Nanobody changes at a site on a Micrococcales single-stranded DNA-binding protein

Target, a single-stranded DNA-binding protein from Micrococcales: MSIPTQTCVSGFIVSMGALEQTAKGVHYVRARVGAVAPAGGQIDPGQPVSKVYFDLYVYGDAAERVSRRFRKGDVFLASGRVGHVPATGTVFVAERIGHDAKRTTYRVVRTHQRRQRALHRREVDEQATPSAPGSATASIPAHAGAI

Starting nanobody (VHH, 126 residues): EVQLVESGGGLVQPGGSLRLSCAASGRTSRIDSMAWFRQAPGQEREFVAGIMFPGDLILYADSVRGRFTNSRDNSKNTLYLQMNSLRAEDTAVYYCAAYVLKNSNGSTPTDVEVYWGQGTLVTVSS

Modelled complex:
């Protein structure tokens, strides 16, 4: 039995393009990305590190989510295939894309944590009046899972 | 190997229309993208229109946007160029190109093989 594998690229987002549609109405987003290529597969001290820049495409229903969730500077992994755009050259067509946990400090908000943050935000709003007995004020990030 | 045969060229008056076809045969499942180029006498070959097969993204040169429509028929492995509102400056030999990526390592951009048709002459004259 062989392990199923997929072509994967990793790198960082240079810029996210706007969400667009093809002539057939399929949503897509194009990102300019970069990847670091160490010489000989190993980085020696003082050896120059090269960067390769290319376009990455996401098609279909996922394109809208990707356009919202990825920003300049984000570090990503994507699986898919190498493609070709005649006016541009070789590109990557991502079937899956995610943030690279090894190289990115981030938190995953899970259903329990989302509920706790929503409850705390409501409590802070309700305790804007000084008449309530004080409860411990918790610092809450202004965003994650709050939408 | 990929073979390309263009057809549909001819003589047309300014403002007229023509439809070019490019039939692909051989290892057509390996084609990653196709394009139309044109070359007028004494000029370099220039890009006209292209299509990337994943997602059918279509691109046009600015000089033809709004006048030309690029499309394909997957069942016949055929690329079409509908040319409307033709002008004298559209006179050229039109070439079809097909691009095949060589997957030498799959983890980096690969070499690109390009296959060309023999061309079809379009003449726009008043």
């Amino acid at each position: 039995m062989s392990i199923p594998t997929q072509t994967c690229v990793s790198g960082f987002i240079v810029s996210m393009g706007a969400l667009e549609q093809t002539a057939k109405g399929v949503h897509y987003v194009r990102a300019r990305v970069g990847a670091v290529a160490p010489a000989g597969g190993q980085i020696d001290p003082g050896q120059p590190v090269s960067k390769v820049y290319f376009d990455l495409y996401v098609y279909g229903d996922a394109a809208e989510r990707v356009s919202r969730r990825f920003r300049k500077g984000d570090v990503f992994l994507a699986s898919g295939r190498v493609g070709h755009v005649p006016a541009t050259g070789t590109v990557f067509v991502a079937e899956r894309i995610g943030h690279d946990a090894k190289r990115t400090t981030y938190r995953v908000v899970r259903t329990h944590q989302r509920r706790q943050r929503a409850l705390h935000r409501r409590e802070v709003d309700e305790q804007a009046t000084p008449s309530a007995p004080g409860s411990a004020t918790a610092s809450i990030p202004a965003h994650a899972g709050a939408i | 190997e990929v073979q390309l045969v263009e057809s549909g060229g001819g003589l047309v008056q300014p403002g007229g229309s023509l439809r070019l076809s490019c039939a692909a045969s051989g290892r057509t499942s390996r084609i990653d993208s196709m394009a139309w180029f044109r070359q007028a006498p004494g000029q370099e070959r220039e890009f006209v229109a292209g299509i990337m097969f994943p997602g059918d993204l279509i691109l046009y040169a600015d000089s033809v946007r709004g006048r030309f429509t690029n499309s394909r028929d997957n069942s016949k492995n055929t690329l079409y160029l509908q040319m409307n509102s033709l002008r004298a400056e559209d006179t050229a030999v039109y070439y079809c190109a097909a691009y095949v990526l060589k997957n030498s390592n799959g983890s980096t951009p690969t070499d690109v093989e390009v296959y060309w048709g023999q061309g079809t002459l379009v003449t726009v004259s008043s």

The site lay on target strands bearing Y28, Y57, Y59 and R81 through V85, and on target loops bearing K24, P86 and A87. All structures and binding effects described here were inferred by computation, not observed. Numbering is sequential along each chain and follows no antibody scheme. Target residues are labelled as such, and all others are the nanobody's. Each candidate was built on and compared with the parent, the best design up to that point.

The first candidate was S33E+D56K. In CDR1, S33 had hydrogen-bonded to target H84 and lain against target P86, while D56 in CDR2 had formed a salt bridge with target K24. Predicted binding was greatly reduced, and no reliable complex emerged. Glutamate may have been too large for the serine's space, and lysine would have faced a like charge, but the two effects were not separated.

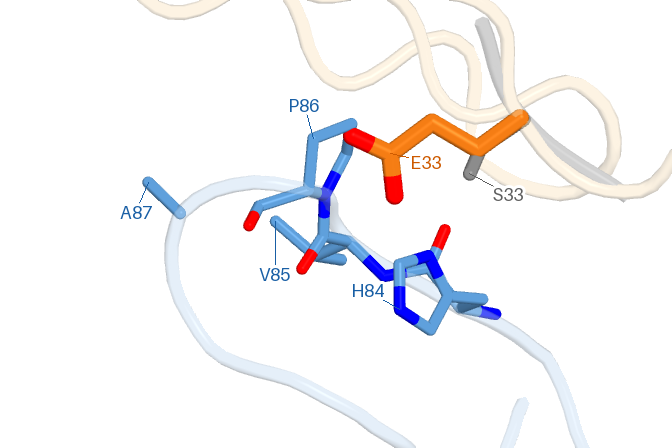
S33E laid onto the parent's pose, with the old side chain gray, the new one orange and target H84, V85, P86 and A87 blue. Dashes in these pictures mark polar contacts in a single prediction; the description keeps to bonds found in a majority of the models.

A35F replaced a CDR1 alanine that had rested against target P86. This brought a large predicted loss. The nanobody could not be placed with confidence, which suggests that the gap beside the target's proline had room for a methyl group but not a phenyl ring.

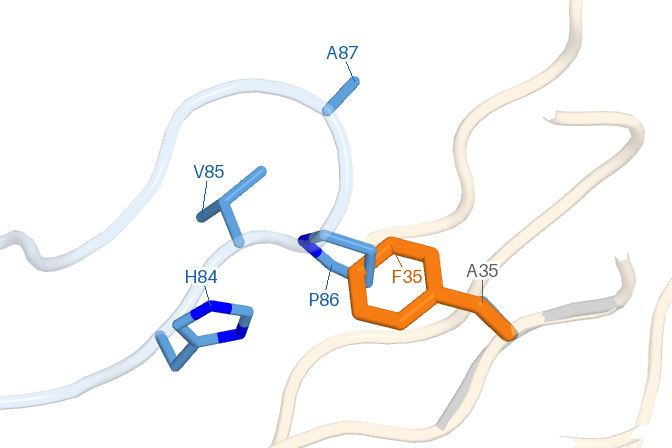
A35F laid onto the parent's pose, beside target H84 through A87.

S33P changed only the serine that had met target H84 and P86. It was predicted to diminish binding sharply, and the binding position became uncertain. Proline lacks the hydroxyl for the hydrogen bond and also constrains the backbone, so either effect could have unsettled CDR1.

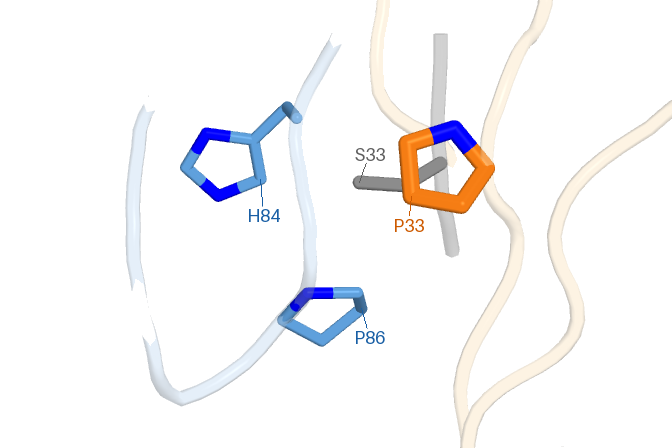
S33P beside target H84 and P86.

D56E+G106L altered the salt-bridge partner of target K24 and a CDR3 glycine with no lasting target contact. Predicted binding was essentially unchanged, and the parent stayed. E56 kept the salt bridge and leaned on target K24, while L106 reached target F54, V82 and F92. The contacts did not explain why the extra nonpolar packing brought no net benefit.

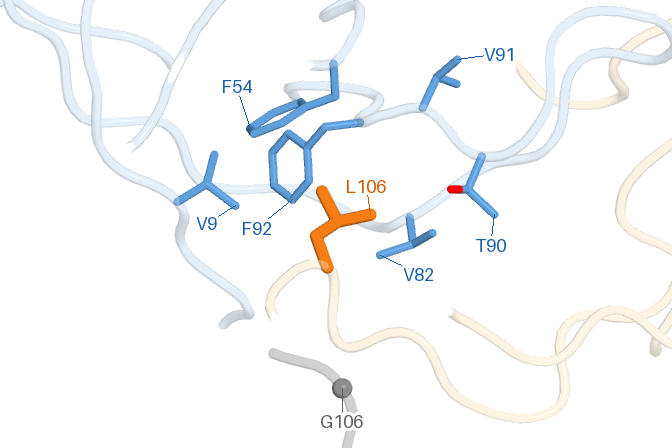
G106L with the parent laid onto the new pose, near target F54, V82 and F92.

In D32S+L101Y, the CDR1 aspartate had paired with target R81, and the CDR3 leucine had lain along target V82, G83 and H84. The result was a predicted loss. S32 and Y101 hydrogen-bonded to the backbone of target H84 and V82, respectively, and S33 switched its bond from the side chain of target H84 to the backbone. These polar contacts apparently did not repay the lost salt bridge and packing.

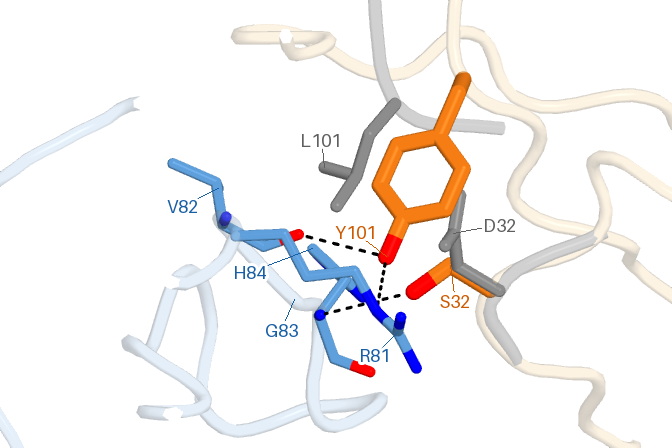
D32S+L101Y with the parent laid onto the new pose, along target R81 through H84.

G55Q added a side chain in CDR2, where glycine had only grazed target T22 and Y59. Predicted binding was improved, and this candidate became the parent. Q55 lay against target Y59, and its backbone hydrogen-bonded to target T22. D56 and I58 settled against target K24 and A23, although M52 left target Y57 and R72 came near the like charge of target K24. Better coverage of the tyrosine and the nearby loop probably outweighed those costs.

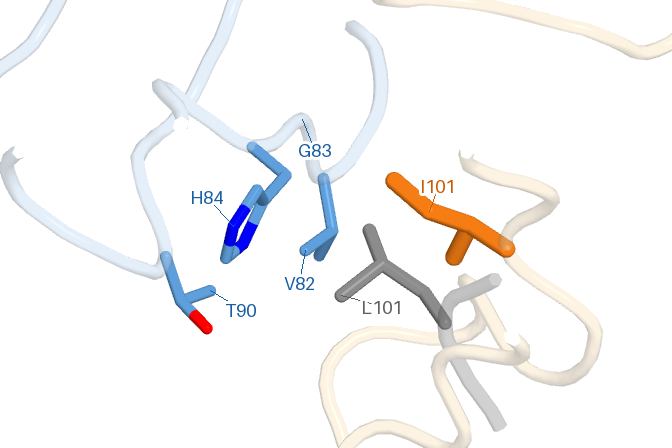
L101I, from the S33P+L101I candidate, near target V82, G83, H84 and T90.



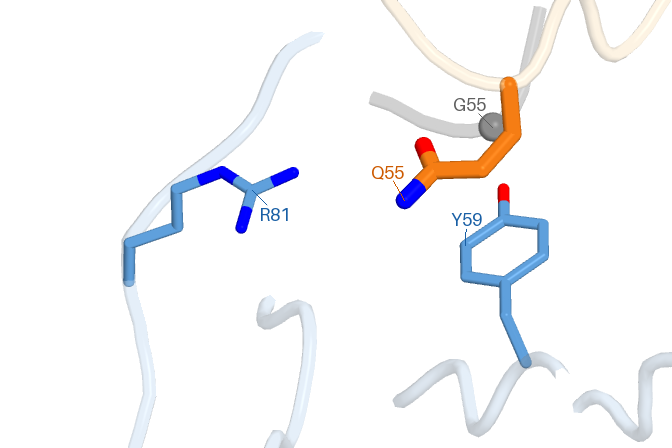
G55Q near target Y59 and R81.

Just before G55Q, the starting design had also received S33P+L101I, changing the serine at target H84 and P86 and the leucine along target V82 through H84. Predicted binding fell far below that of the start, with no dependable placement. S33P alone had done likewise, so this revealed little about isoleucine.

T110V+D111K, built on the G55Q parent, changed two CDR3 residues that had made no consistent target contact. The pair was predicted to boost binding and was carried forward. V110 touched target V82, K111 found no regular partner, and D56 lost its salt bridge to target K24. Contact between the two nonpolar valines is a plausible cause, but an effect of the charge reversal could not be excluded.

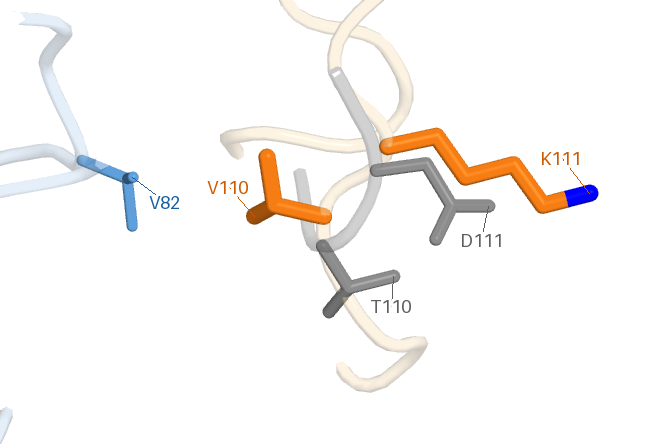
T110V+D111K with target V82.

Y99P+S104A also lay in CDR3, where Y99 had covered target H84 and P86, and S104 had brushed target T7 and V82. A large predicted loss followed. P99 touched only target H84, and A104 just reached target T7, although D32 regained a salt bridge with target R81. Proline may have distorted the base of CDR3, but neither change was tried alone.

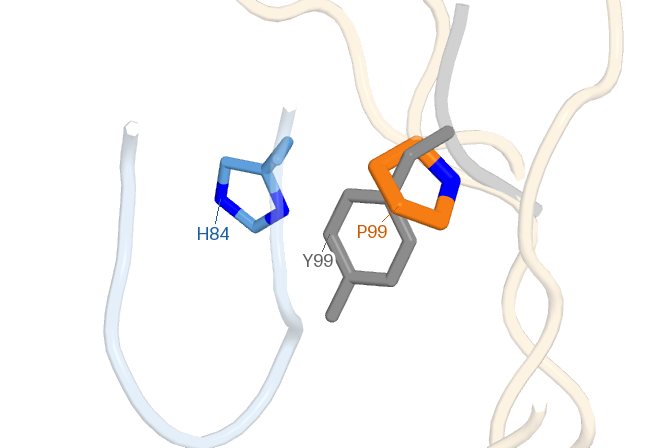
Y99P with the parent laid onto the new pose, beside target H84.

S33W+F53D replaced the serine bonded to target H84 and a CDR2 phenylalanine in faint contact with target R81. Predicted binding was much reduced, and the modelled complex was unreliable. Tryptophan probably crowded target H84 and P86, in keeping with the other replacements of S33, though F53D may have contributed.

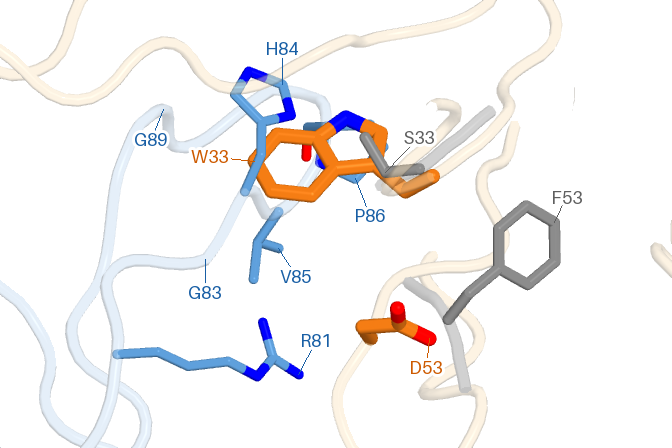
S33W+F53D laid onto the parent's pose, near target R81, H84, V85 and P86.

G50L+L57M changed a CDR2 glycine that had scarcely reached target P86 and a leucine set against target Y28 and Y57. The pair was predicted to diminish binding greatly. The nanobody shifted, with L50 on target V85 and P86, and M57 on target Y57, Y59 and V93. S33 lost its bond to target H84, and both S33 and A35 left target P86. Added bulk at position 50 may have pushed CDR1 out of place.

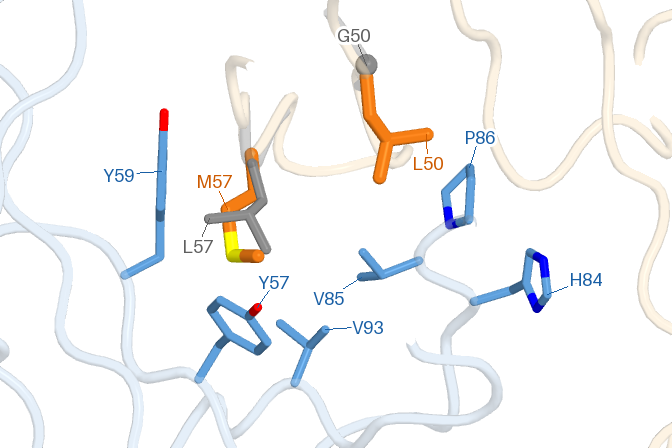
G50L+L57M with the parent laid onto the new pose, near target Y57, Y59, V85, P86 and V93.

Q55V+L57S shortened the glutamine at target T22 and Y59 and the leucine at target Y28 and Y57. The predicted loss was large. Both new residues touched only target Y59, and the backbone bonds from P54 and D56 to target K24 and A23 disappeared, although the D56 salt bridge returned. Removing leucine from two aromatic rings was a likely cost, though the valine's share remained unknown.

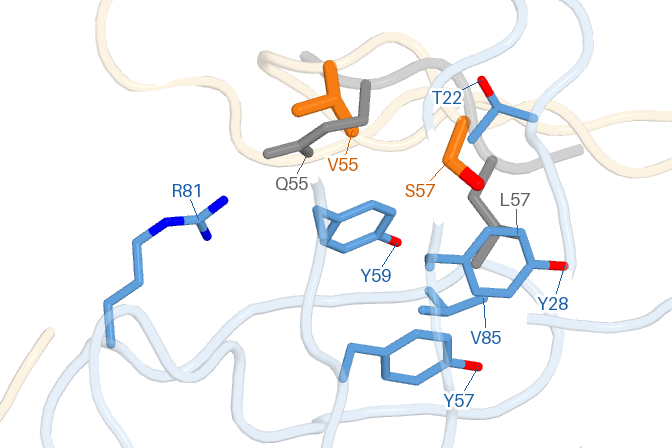
Q55V+L57S among target T22, Y28, Y57 and Y59.

Before D56T+L59E, D56 had touched target K24 and shared a backbone hydrogen bond with target A23, and L59 had rested on target V85. Predicted binding was reduced. T56 still touched target K24 and E59 formed a salt bridge with target R30, but the contacts from these positions to target A23 and V85 were gone, as was the Q55 bond to target T22. The new charge pair presumably could not make up for them.

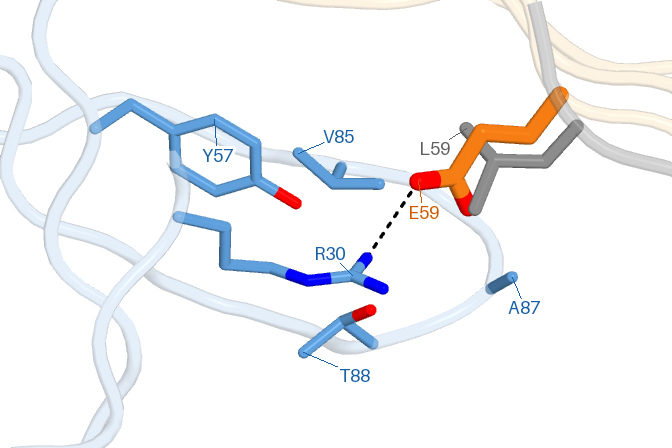
L59E near target R30, Y57 and V85.

I58L+L101S altered the isoleucine beside target A23 and the leucine spanning target V82 through H84. Predicted binding dropped steeply. L58 preserved its contact, whereas S101 exchanged packing for a hydrogen bond to the backbone of target V82, and S33 again switched to the backbone of target H84. The resemblance to the L101Y candidate suggests that this stretch preferred an aliphatic side chain, though neither change was isolated.

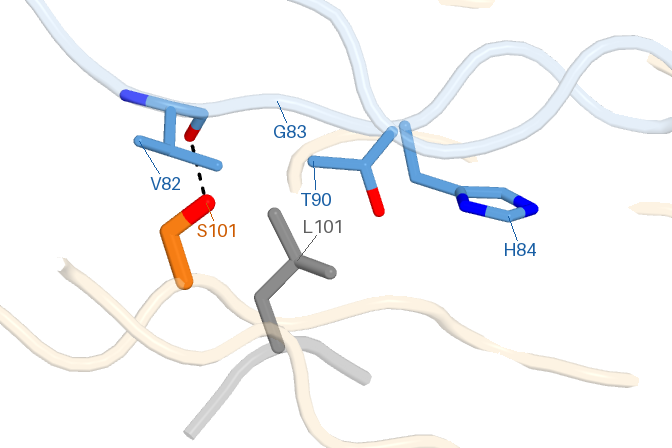
L101S beside target V82, G83, H84 and T90.

Q55I replaced the glutamine that had contacted target T22 and Y59. It left predicted binding about the same and was not kept. I55 retained the backbone bond and touched target T22, V26, Y28 and Y59. The D56 salt bridge returned, while the backbone bonds to target A23 and K24 were lost, so the gains and losses may have cancelled.

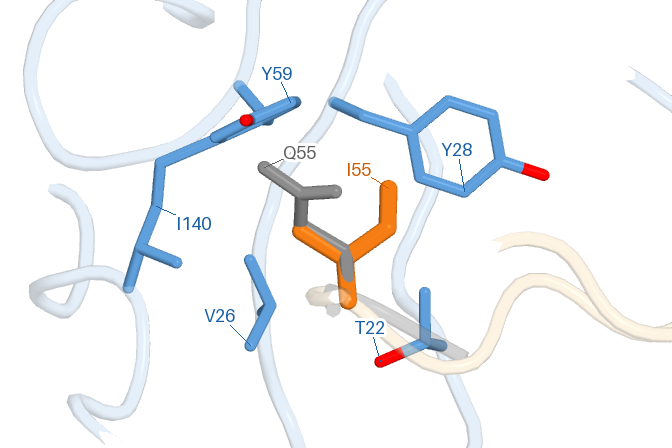
Q55I with the parent laid onto the new pose, among target T22, V26, Y28 and Y59.

A35M+M52Y enlarged the alanine at target P86 and the CDR2 methionine at target G83 and V85. This gave a large predicted loss, with no trustworthy binding position. Crowding at position 35 would agree with A35F, although the tyrosine might also have fitted poorly.

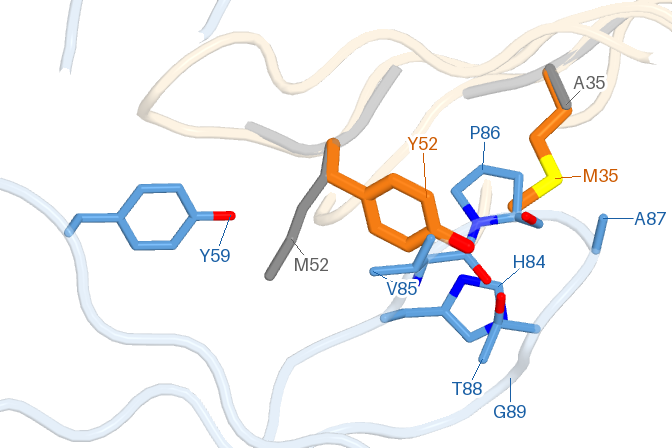
A35M+M52Y laid onto the parent's pose, near target Y59, H84, V85 and P86.

P54I+Q55I changed a proline whose backbone had hydrogen-bonded to target K24, along with the glutamine at target T22 and Y59. There was a predicted gain, and both changes were kept. I54 lay against target R81 and V93, and I55 against target Y28 and Y59. M52 reached target Y57 and V93, and D56 recovered its salt bridge while losing its bond to target A23. Since Q55I alone had been neutral, P54I probably made the difference, perhaps jointly with I55, by adding nonpolar surface and freeing the CDR2 backbone.

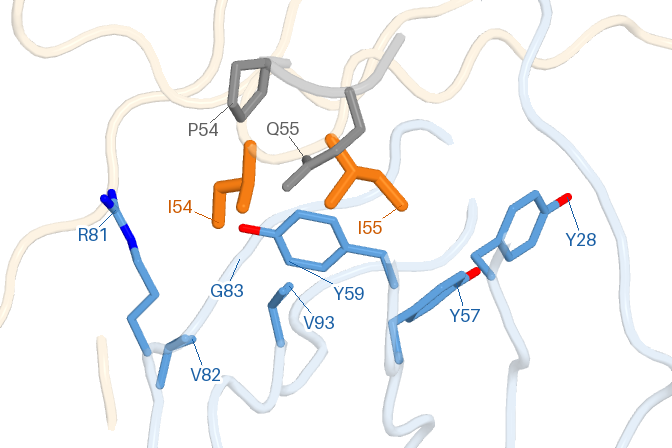
P54I+Q55I among target Y28, Y57, Y59, R81 and V93.

Y99S removed an aromatic ring that in this parent had touched only target H84. Predicted binding was effectively unchanged, so the parent was retained. S99 still contacted that histidine. The ring seemed dispensable here, which suggests that the Y99P+S104A loss arose from proline's backbone constraint or from S104A.

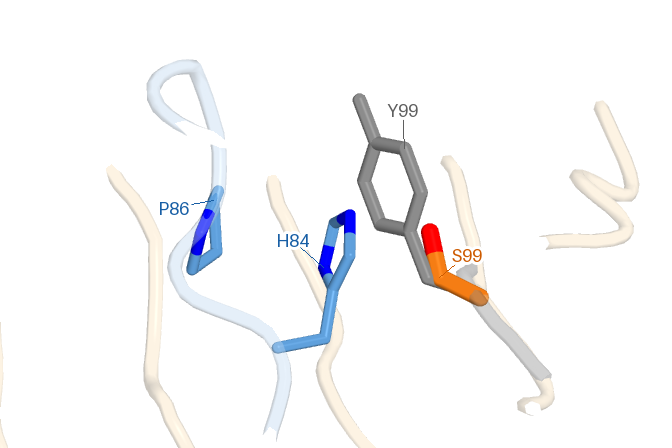
Y99S beside target H84 and P86.

The best design overall carried P54I+G55I+T110V+D111K. Its predicted binding was greatly improved over the start, and its interface was modelled with confidence.

Final nanobody: EVQLVESGGGLVQPGGSLRLSCAASGRTSRIDSMAWFRQAPGQEREFVAGIMFIIDLILYADSVRGRFTNSRDNSKNTLYLQMNSLRAEDTAVYYCAAYVLKNSNGSTPVKVEVYWGQGTLVTVSS

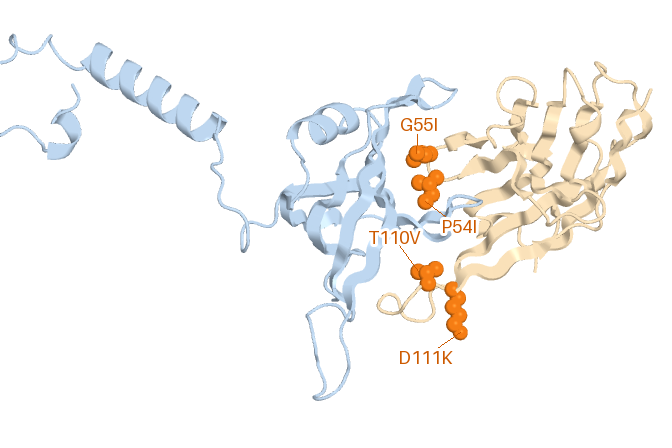
The whole final complex, with the target pale blue, the nanobody pale orange and the side chains that differ from the start as orange spheres.

The predictions favored small residues around target H84 and P86: serine at 33 for its hydrogen bond, alanine at 35 and probably glycine at 50, with framework F47 and CDR3 V112 alongside. They favored nonpolar CDR2 side chains (M52, I54, L57 and L59) across target Y28, Y57, V85 and V93, with isoleucine or glutamine at 55 covering target Y59. In CDR3, aliphatic L101 and probably V110 suited the surface around target V82, while position 99 accepted tyrosine or serine. An acidic residue at 56 suited target K24, although its salt bridge was not always needed. The changes to avoid were bulk at 35, proline at 33 and, on the weaker evidence of paired changes, bulk at 33 or 50, proline at 99 and polar replacements for the leucines at 57, 59 and 101.